# Two Helices on a Calponin-Homology Domain: A Walk Through the Mutations

Let's begin with the surface. The binder covers a patch built from the start of the target's chain, a neighboring loop and a helix that follows it. Much of it is greasy, with a methionine near the middle, but acids and amides sit around it. The target is a calponin-homology (CH) domain-containing protein from Oomycota, and the binder is a 67-residue minibinder.

Everything here is computed, not measured: a structure prediction model scores each interface, and that score, not an experiment, decides whether a variant counts as better or worse.

Target sequence: MSGVYEWVDEFRFSRSKRNIARDFSDAVLLAELIAQLFPAWVELHNYPSTHRIQQKLSNWETLNRKVLTRIKCEISKKQQEDLANAVPGAIEMLLLQVRKQLRNSNQFQAKIVPDEKNVFSLRQDTIIIIKGE

Starting binder sequence: MLSREELKEKYKELGREYREAYAKYYGRKLDENEVRQFLRVAKNFLPENIEGLEELIEEILEEIFSE

This is the structural model for those sequences.
Amino acid sequence: MSGVYEWVDEFRFSRSKRNIARDFSDAVLLAELIAQLFPAWVELHNYPSTHRIQQKLSNWETLNRKVLTRIKCEISKKQQEDLANAVPGAIEMLLLQVRKQLRNSNQFQAKIVPDEKNVFSLRQDTIIIIKGE
Amino acid sequence: MLSREELKEKYKELGREYREAYAKYYGRKLDENEVRQFLRVAKNFLPENIEGLEELIEEILEEIFSE
Repeated sequence: MSGVYEWVDEFRFSRSKRNIARDFSDAVLLAELIAQLFPAWVELHNYPSTHRIQQKLSNWETLNRKVLTRIKCEISKKQQEDLANAVPGAIEMLLLQVRKQLRNSNQFQAKIVPDEKNVFSLRQDTIIIIKGE
Repeated sequence: MLSREELKEKYKELGREYREAYAKYYGRKLDENEVRQFLRVAKNFLPENIEGLEELIEEILEEIFSE
């Protein structure tokens, strides 16, 4: 749990953050966060900002299928419901999982860089990777 | 495979960390009901299967909020 709020603050968002559970409830801010790390994985137009619960659930399903599964952070229907309903703590738990998996991926690739073609530097394209370590 | 006592300590530490991190960032201490709801949600994000989750949560809250 330590540092999750500070980690989120290292990213740039289209909306102000006042209540993390509510602000992330439509999945748009998490899509923006991941787009800053992996721009090719995220087409932001797939995640319309919304106050409607059914659109929030649709956004979470799309993000789960297209992105979260790729980083071993697949979320169940119950988890999607908790996130969309802004249940306290749900987004914090997901953000912890996302941060953990992203750090493990970077560490794994860094250990494997016996290839001399600067593969290590290709993963350094945002301020969060430098600062979150 | 964690024992019941090990699961209790893991979830208790998680609940304390959430309360502390939230207070540091938002300037407000979460109350007992807010921590209860967090622990219910946290179970959905962790791999362990827990029998008697509600009973375990109440034991954890008693220890956190009696300190």

Two binder helices do the work. In helix 1, Tyr18, Tyr25 and Tyr26 face the target's Met1, Tyr5, Asp9, Ile20, Gly89 and Glu92. In helix 2, Phe38, Val41, Ala42 and Phe45 cover its Val87, Gly89, Ala90, Met93 and Leu94, while Asn44 bonds to Gln79 and Asp82. Each variant is built on the best design so far, which for now is the starting design.

## Y26R/A42E

The first variant changes both helices. Binder Tyr26 packs against the target's Tyr5 and hydrogen-bonds to the backbone of its Ile20; binder Ala42 sits on the target's Met93. The mutations place arginine at 26 and glutamate at 42.

For the binder carrying Y26R/A42E, the association with the target is predicted to be strongly disfavored relative to the best design so far. The starting design stays in place. The model settles on no reliable pose, so there are no new contacts to read. A likely reason is that both mutations put charge where an aromatic ring and a small greasy side chain had been.

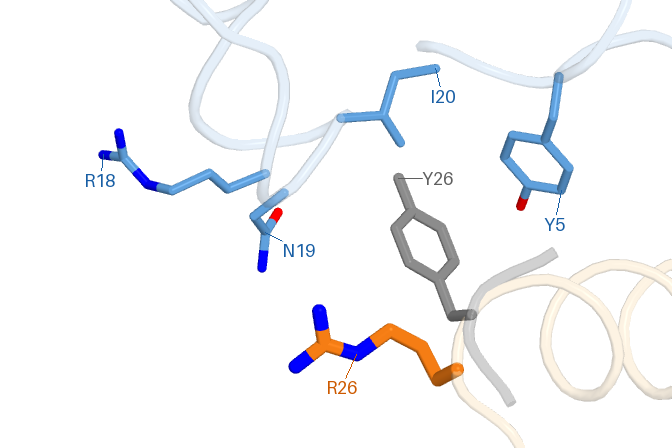
Close-up of Y26R laid onto the earlier design's pose, with the old side chain in gray, the new one in orange and the target's Tyr5, Arg18, Asn19 and Ile20 in blue. Here and below, any dashes link polar atoms that lie close in one sampled model; the discussion ignores those that don't recur across predictions.

## Y18V/Q37Y

Next, binder Tyr18, which lies across the target's Met1, Gly89 and Glu92, becomes valine. Binder Gln37, which touches the target's Val87, becomes tyrosine.

For the binder in complex with the target, Y18V/Q37Y is predicted to be a strongly affinity-reducing change, and the starting design remains the reference. Again the pose is too uncertain to interpret. Valine is much smaller than tyrosine and has no ring, so lost coverage at position 18 may contribute, though the change at 37 can't be separated from it.

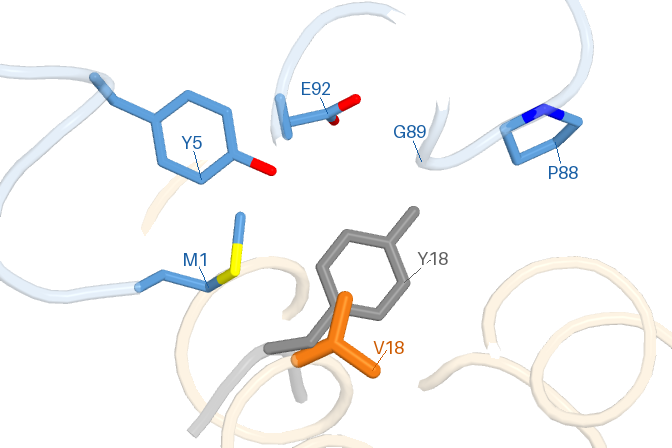
Close-up of Y18V with the target's Met1, Tyr5, Pro88, Gly89 and Glu92.

## L14F/Y18G

Here binder Leu14, resting on the target's Met93, becomes phenylalanine. Tyr18, with the contacts we just met, becomes glycine.

The binder with L14F/Y18G is predicted to underperform the best design so far by a plain margin, so nothing carries forward. Phe14 reaches the target's Met1 and Met93, but Gly18 only grazes Met1. The whole pose shifts: Phe38 and Ala42 leave Met93, and Tyr26 loses its bond to Ile20, while Tyr22 gains Tyr5, and Glu34 and Phe38 gain Pro88. Glycine has no side chain to cover the surface, which probably matters here.

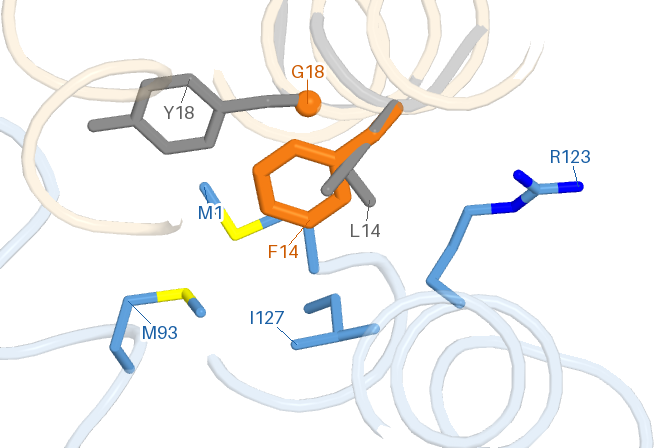
Close-up of L14F/Y18G, with the old binder laid onto the new pose and the target's Met1, Met93, Arg123 and Ile127.

## Y18W/Y26F

Now both positions keep an aromatic ring. Tyr18, on the target's Met1, Gly89 and Glu92, becomes tryptophan; Tyr26, on Tyr5 and bonded to the backbone of Ile20, becomes phenylalanine.

According to the prediction, Y18W/Y26F makes the binder plainly worse at holding the target. The starting design is kept. Trp18 hydrogen-bonds to the target's Tyr5 and packs on Gly89, Glu92 and Met93, but no longer on Met1. Phe26 packs on Tyr5 and Ile20. Phenylalanine lacks tyrosine's hydroxyl, so the missing hydrogen bond to Ile20 may be part of the cost.

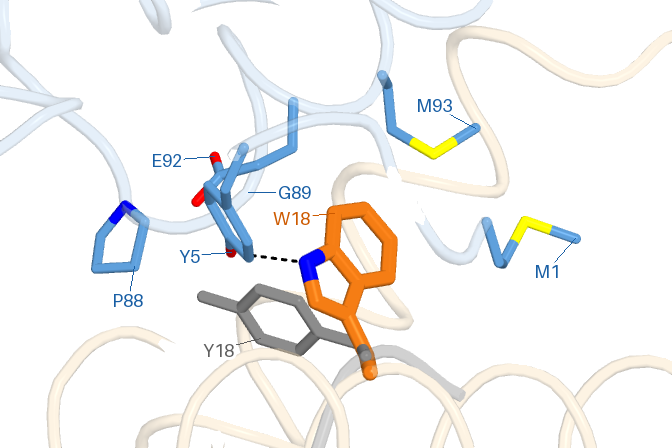
Close-up of Y18W with the target's Met1, Tyr5, Pro88, Gly89, Glu92 and Met93.

## Y25R/V41A

Binder Tyr25 packs on the target's Tyr5 and Asp9 and hydrogen-bonds to Asp9. Binder Val41 packs on Val87 and Ala90. They become arginine and alanine.

For the binder carrying Y25R/V41A, the association with the target is predicted to be favored over the best design so far, by a plain margin. Both mutations carry forward. Arg25 stays on Tyr5 and forms a salt bridge with Asp9, although the target's Lys17, another positive charge, is close by. Ala41 keeps Ala90 only. Tyr18 and Glu34 gain Pro88, while Tyr18 leaves Glu92 and Gln37 leaves Val87. Opposite charges at Arg25 and Asp9 offer a sensible reason, but the smaller Ala41 may contribute too.

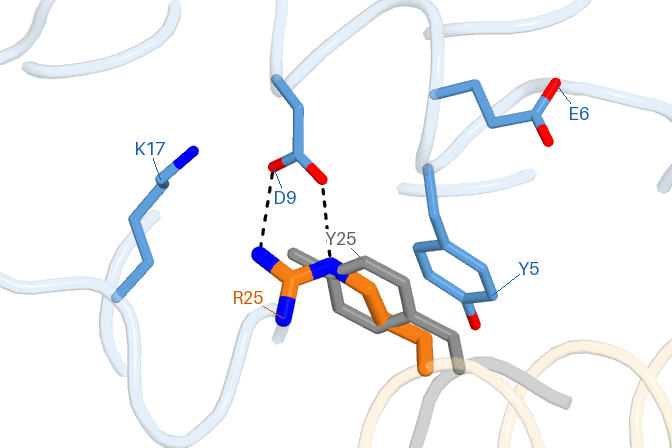
Close-up of Y25R with the target's Tyr5, Glu6, Asp9 and Lys17.

## F38Y/A42I

In the middle of helix 2, binder Phe38 packs on the target's Met1, Gly89 and Met93, and Ala42 also packs on Met93. This variant makes them tyrosine and isoleucine.

For the binder in complex with the target, F38Y/A42I is predicted to be a strongly affinity-reducing change. The design with Arg25 and Ala41 is retained. No dependable pose emerges, so the contacts can't tell us why. Tyrosine adds a polar hydroxyl and isoleucine adds bulk, and either could disturb a greasy, closely packed spot.

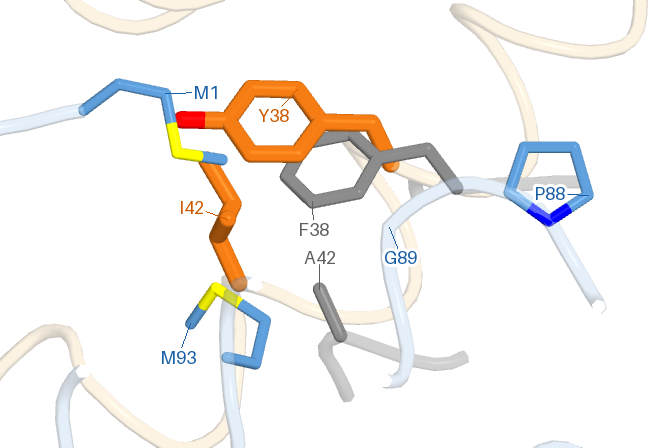
Close-up of F38Y/A42I with the target's Met1, Pro88, Gly89 and Met93.

## E17D/F38I

Position 38 returns with a different side chain. Phe38, on Met1, Gly89 and Met93 of the target, becomes isoleucine, while binder Glu17, which touches Met1, becomes aspartate.

The binder with E17D/F38I is predicted to underperform the best design so far by a large margin, and it is set aside. The model gives no trustworthy placement. Isoleucine is greasy but not aromatic, so losing the flat ring is a plausible reason. Aspartate keeps the negative charge of glutamate on a shorter side chain, and its share remains unknown.

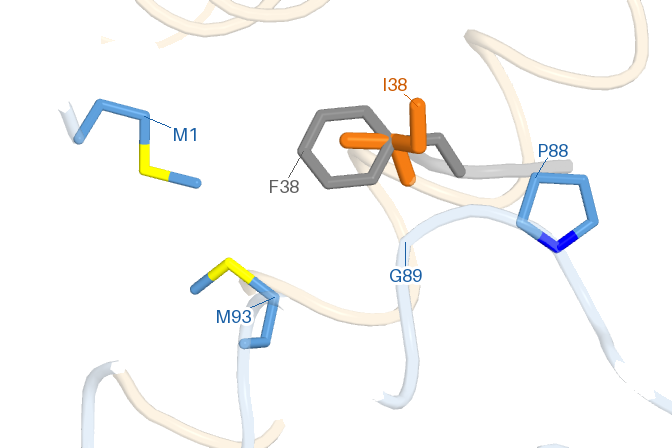
Close-up of F38I with the target's Met1, Pro88, Gly89 and Met93.

## R25Y/F45Y

This variant returns position 25 to tyrosine, replacing the arginine that packs on the target's Tyr5 and pairs with its Asp9. It also changes binder Phe45, which covers Gln79, Ala90, Met93 and Leu94, to tyrosine.

According to the prediction, R25Y/F45Y makes the binder far worse at holding the target. Arg25 and Phe45 stay. Tyr25 recovers its packing on Tyr5 and Asp9 and its hydrogen bond to Asp9, but Tyr45 touches only Met93 and Gln97. Asn44's backbone bond to Gln79 and Leu46's packing on Met93 also go. An added hydroxyl may suit this greasy contact poorly, though the lost salt bridge could matter as well.

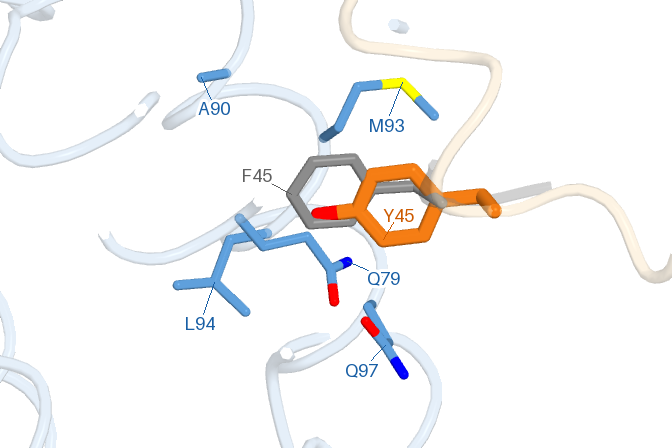
Close-up of F45Y with the target's Gln79, Ala90, Met93, Leu94 and Gln97.

## F38Y/A42L

Phe38 and Ala42, which meet on the target's Met93, change together once more. Phe38, also on Met1 and Gly89, becomes tyrosine, and Ala42 becomes leucine.

For the binder carrying F38Y/A42L, the association with the target is predicted to be strongly disfavored relative to the best design so far, which is unchanged. The pose is unreliable here too. Leucine is much larger than alanine, so crowding near Met93 is a reasonable guess, but Tyr38 is present as well and the two effects can't be divided.

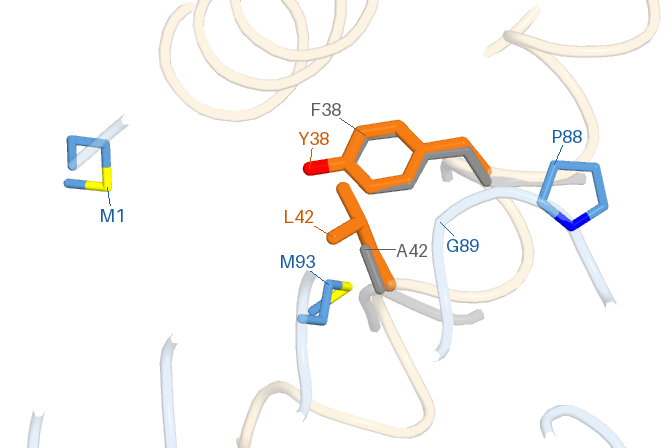
Close-up of F38Y/A42L with the target's Met1, Pro88, Gly89 and Met93.

## N44S/P47G

Binder Asn44 packs on the target's Gln79 and bonds to it through its own backbone. Pro47, in the binder's loop, has no steady contact with the target. They become serine and glycine.

For the binder in complex with the target, N44S/P47G is predicted to be an affinity-enhancing change, plainly so, and both mutations carry forward. Ser44 keeps the backbone bond to Gln79 and adds a side-chain hydrogen bond to it. Gly47 still has no steady contact. Elsewhere, Tyr22 gains Tyr5, Phe45 gains Ile75, and Phe38 forms a backbone-to-backbone bond with Pro88; Leu14 leaves Met93 and Tyr18 leaves Pro88. Serine's small polar side chain seems to suit Gln79, but Gly47 may share the credit.

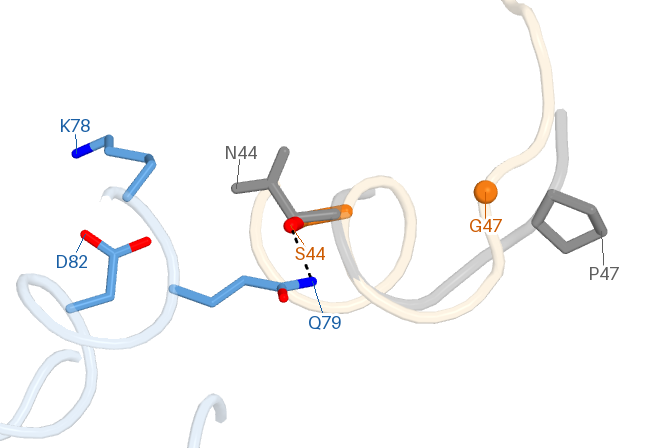
Close-up of N44S/P47G with the target's Lys78, Gln79 and Asp82.

## Y22N/E34H

Binder Tyr22 packs on the target's Tyr5, and binder Glu34 packs on its Pro88. The mutations make them asparagine and histidine.

The binder with Y22N/E34H is predicted to underperform the best design so far by a plain margin, so Tyr22 and Glu34 remain. Asn22 hydrogen-bonds to Tyr5, and His34 stays on Pro88. Glu17 and Ala21 gain contacts with Met1, but Tyr18 loses its bond to the backbone of Gly89, and Phe38 its backbone bond to Pro88. Trading an aromatic ring for a small polar group may weaken the packing on Tyr5.

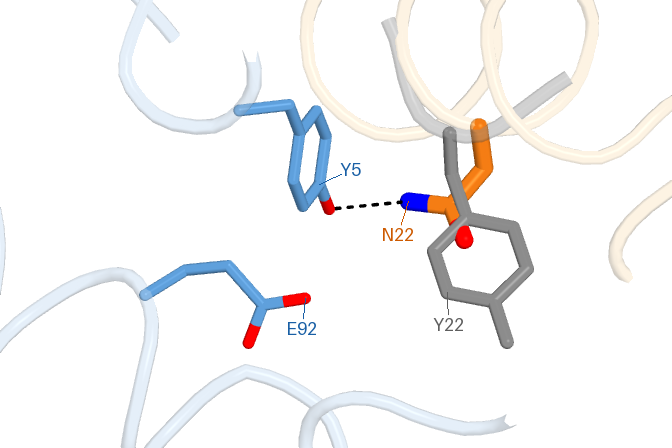
Close-up of Y22N with the target's Tyr5 and Glu92.

## A42G/F45R

Ala42 rests on the target's Met93. Phe45 covers Ile75, Gln79, Ala90, Met93 and Leu94. Here they become glycine and arginine.

According to the prediction, A42G/F45R makes the binder plainly worse at holding the target, and the best design so far holds its place. Gly42 has only slight contact with Met93. Arg45 keeps Met93 alone and lies near the target's Lys100, which is also positive. Leu14 and Glu17 gain Met1, and Tyr26 bonds to the backbone of Ile20, yet Tyr22 leaves Tyr5, Gln37 leaves Pro88, and Phe38 loses its backbone bond there. Charge in place of a greasy ring is a likely part of the problem.

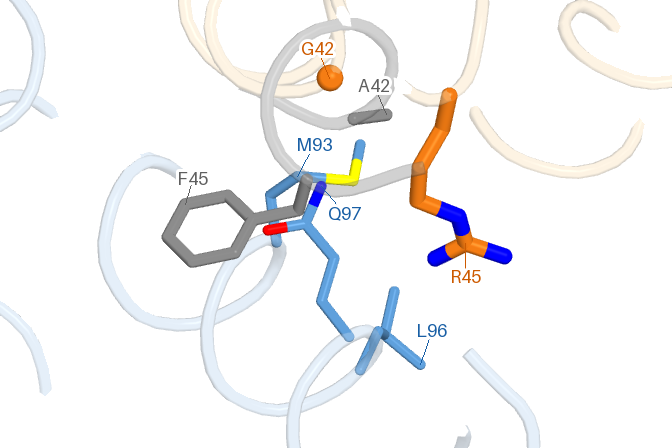
Close-up of A42G/F45R, with the old binder laid onto the new pose and the target's Met93, Leu96 and Gln97.

## E34A/S44P

Glu34 packs on the target's Pro88, and Ser44 holds Gln79 through both its backbone and its side chain. This variant makes them alanine and proline.

For the binder carrying E34A/S44P, the association with the target is predicted to be strongly disfavored relative to the best design so far. Ser44 is kept. Ala34 still touches Pro88, but Pro44 only packs on Gln79, with both hydrogen bonds gone. Phe38 gains Glu92 and Leu96 but loses its backbone bond to Pro88. Proline fits poorly within a helix and has no hydroxyl, so position 44 is a fair suspect.

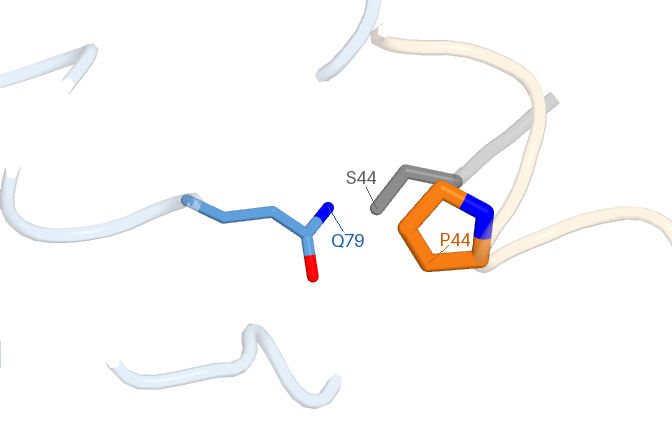
Close-up of S44P, with the old binder laid onto the new pose and the target's Gln79.

## Y18V/Y26I

Two helix 1 tyrosines change together. Tyr18 packs on the target's Met1 and Gly89 and bonds to the backbone of Gly89; Tyr26 packs on Tyr5 and Ile20. They become valine and isoleucine.

For the binder in complex with the target, Y18V/Y26I is predicted to be a strongly affinity-reducing change, so both tyrosines stay. No clear pose results. The variant removes two aromatic rings and two hydroxyls at once, which may explain the size of the drop, but not which position costs more.

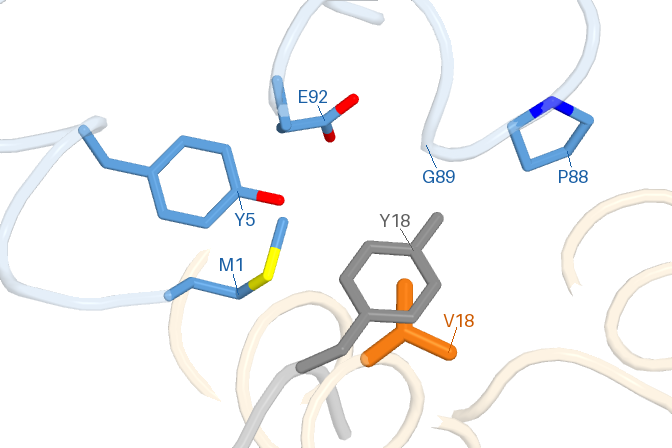
Close-up of Y18V with the target's Met1, Tyr5, Pro88, Gly89 and Glu92.

## A21S/A41L

Binder Ala21 sits on the target's Tyr5, and Ala41 on its Ala90. They become serine and leucine.

The binder with A21S/A41L is predicted to underperform the best design so far by a large margin; both alanines remain. Ser21 keeps Tyr5, and Leu41 touches Gly89 and Ala90. Lys24 even gains a salt bridge with Glu6. But Glu17 and Tyr18 leave Met1, Tyr26 leaves Ile20, and Lys10 comes near the like-charged Lys100. Leucine's extra bulk may disturb the fit, though these contacts don't fully explain so large a drop.

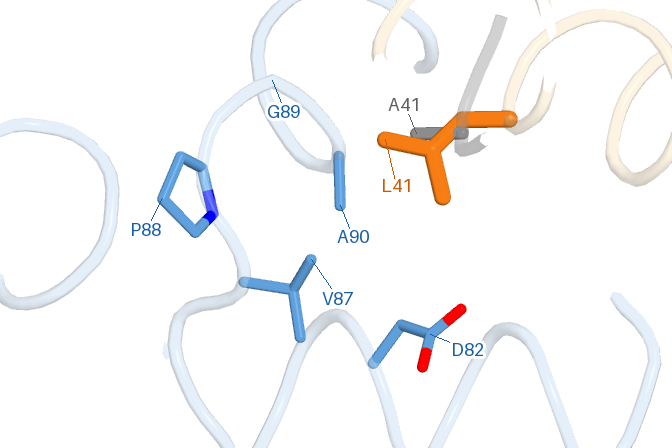
Close-up of A41L with the target's Asp82, Val87, Pro88, Gly89 and Ala90.

## A21Y/F38V

Ala21, on the target's Tyr5, becomes tyrosine. Phe38, which packs on Met1, Gly89 and Met93 and shares a backbone bond with Pro88, becomes valine.

According to the prediction, A21Y/F38V makes the binder far worse at holding the target, and the best design so far is untouched. With no firm pose, the contacts are silent. One mutation adds a large ring where a small side chain sat, and the other removes a ring, so size is the simplest guess for both.

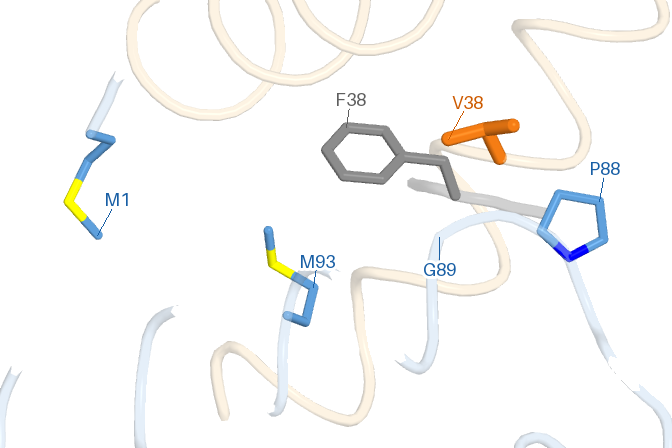
Close-up of F38V with the target's Met1, Pro88, Gly89 and Met93.

## R25K/Y26L

Arg25 packs on the target's Tyr5 and pairs with Asp9, near Lys17. Its neighbor Tyr26 packs on Tyr5 and Ile20. They become lysine and leucine.

For the binder carrying R25K/Y26L, the association with the target is predicted to be strongly disfavored relative to the best design so far, which stands. Lys25 keeps both Tyr5 and the salt bridge, while Leu26 has little more than a brush with Arg18. Tyr18 loses its bond to Gly89, Glu34 leaves Pro88, and Ser44 loses its side-chain bond to Gln79. Losing the ring at 26 looks the likelier cause, but the pair was not split.

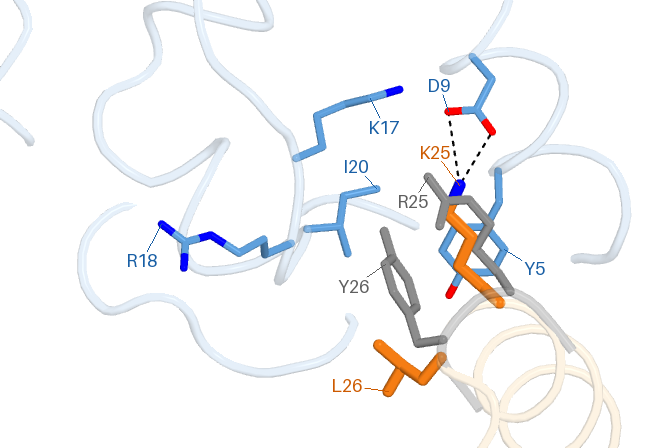
Close-up of R25K/Y26L with the target's Tyr5, Asp9, Lys17, Arg18 and Ile20.

## The final design

The overall best is the starting design with Y25R/V41A/N44S/P47G, predicted to be far better than where we began.

Final binder sequence: MLSREELKEKYKELGREYREAYAKRYGRKLDENEVRQFLRAAKSFLGENIEGLEELIEEILEEIFSE

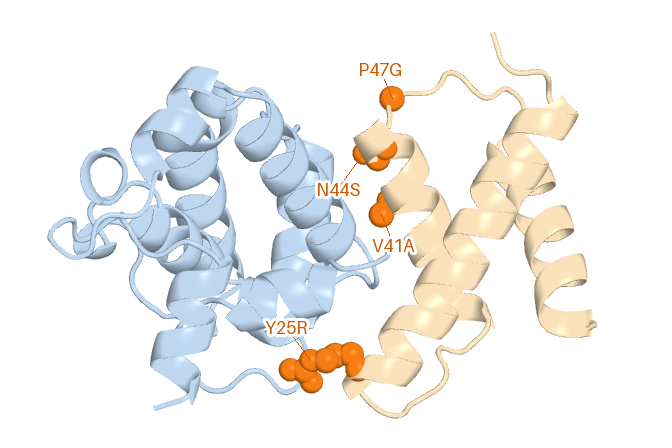
The whole final complex, with the target in pale blue, the binder in pale orange and the side chains that differ from the start as orange spheres.

## What this target wants from a binder

Every variant here changes two positions, so these lessons are what the predictions favor, not proof about single residues.

Around the target's Met1, Tyr5, Ile20 and Gly89, they favor tyrosine at binder positions 18 and 26. Smaller side chains fare poorly at both, and so do arginine at 26 and the pair of Trp18 with Phe26. Tyr22 also appears useful against Tyr5. Beside Asp9, a positive charge at 25 is favored; arginine is the tested success, while lysine keeps the salt bridge but was tried only alongside Leu26.

Around Met93, the predictions favor phenylalanine at 38 and 45. Tyrosine does poorly at both, as do isoleucine and valine at 38 and arginine at 45. Between them, position 42 favors alanine: glycine, larger greasy side chains and glutamate all appear in weaker variants. Alanine at 41, against Ala90, is favored over valine and leucine, again with partners changing too.

At Gln79, the predictions favor a small polar serine at 44, able to bond through backbone and side chain, and they disfavor proline. Glycine at 47 arrives with that serine, so its own value is open. In short, keep the aromatic rings, match the acid with a positive charge, keep the tight spots small, and avoid placing charge or extra bulk against the greasy center.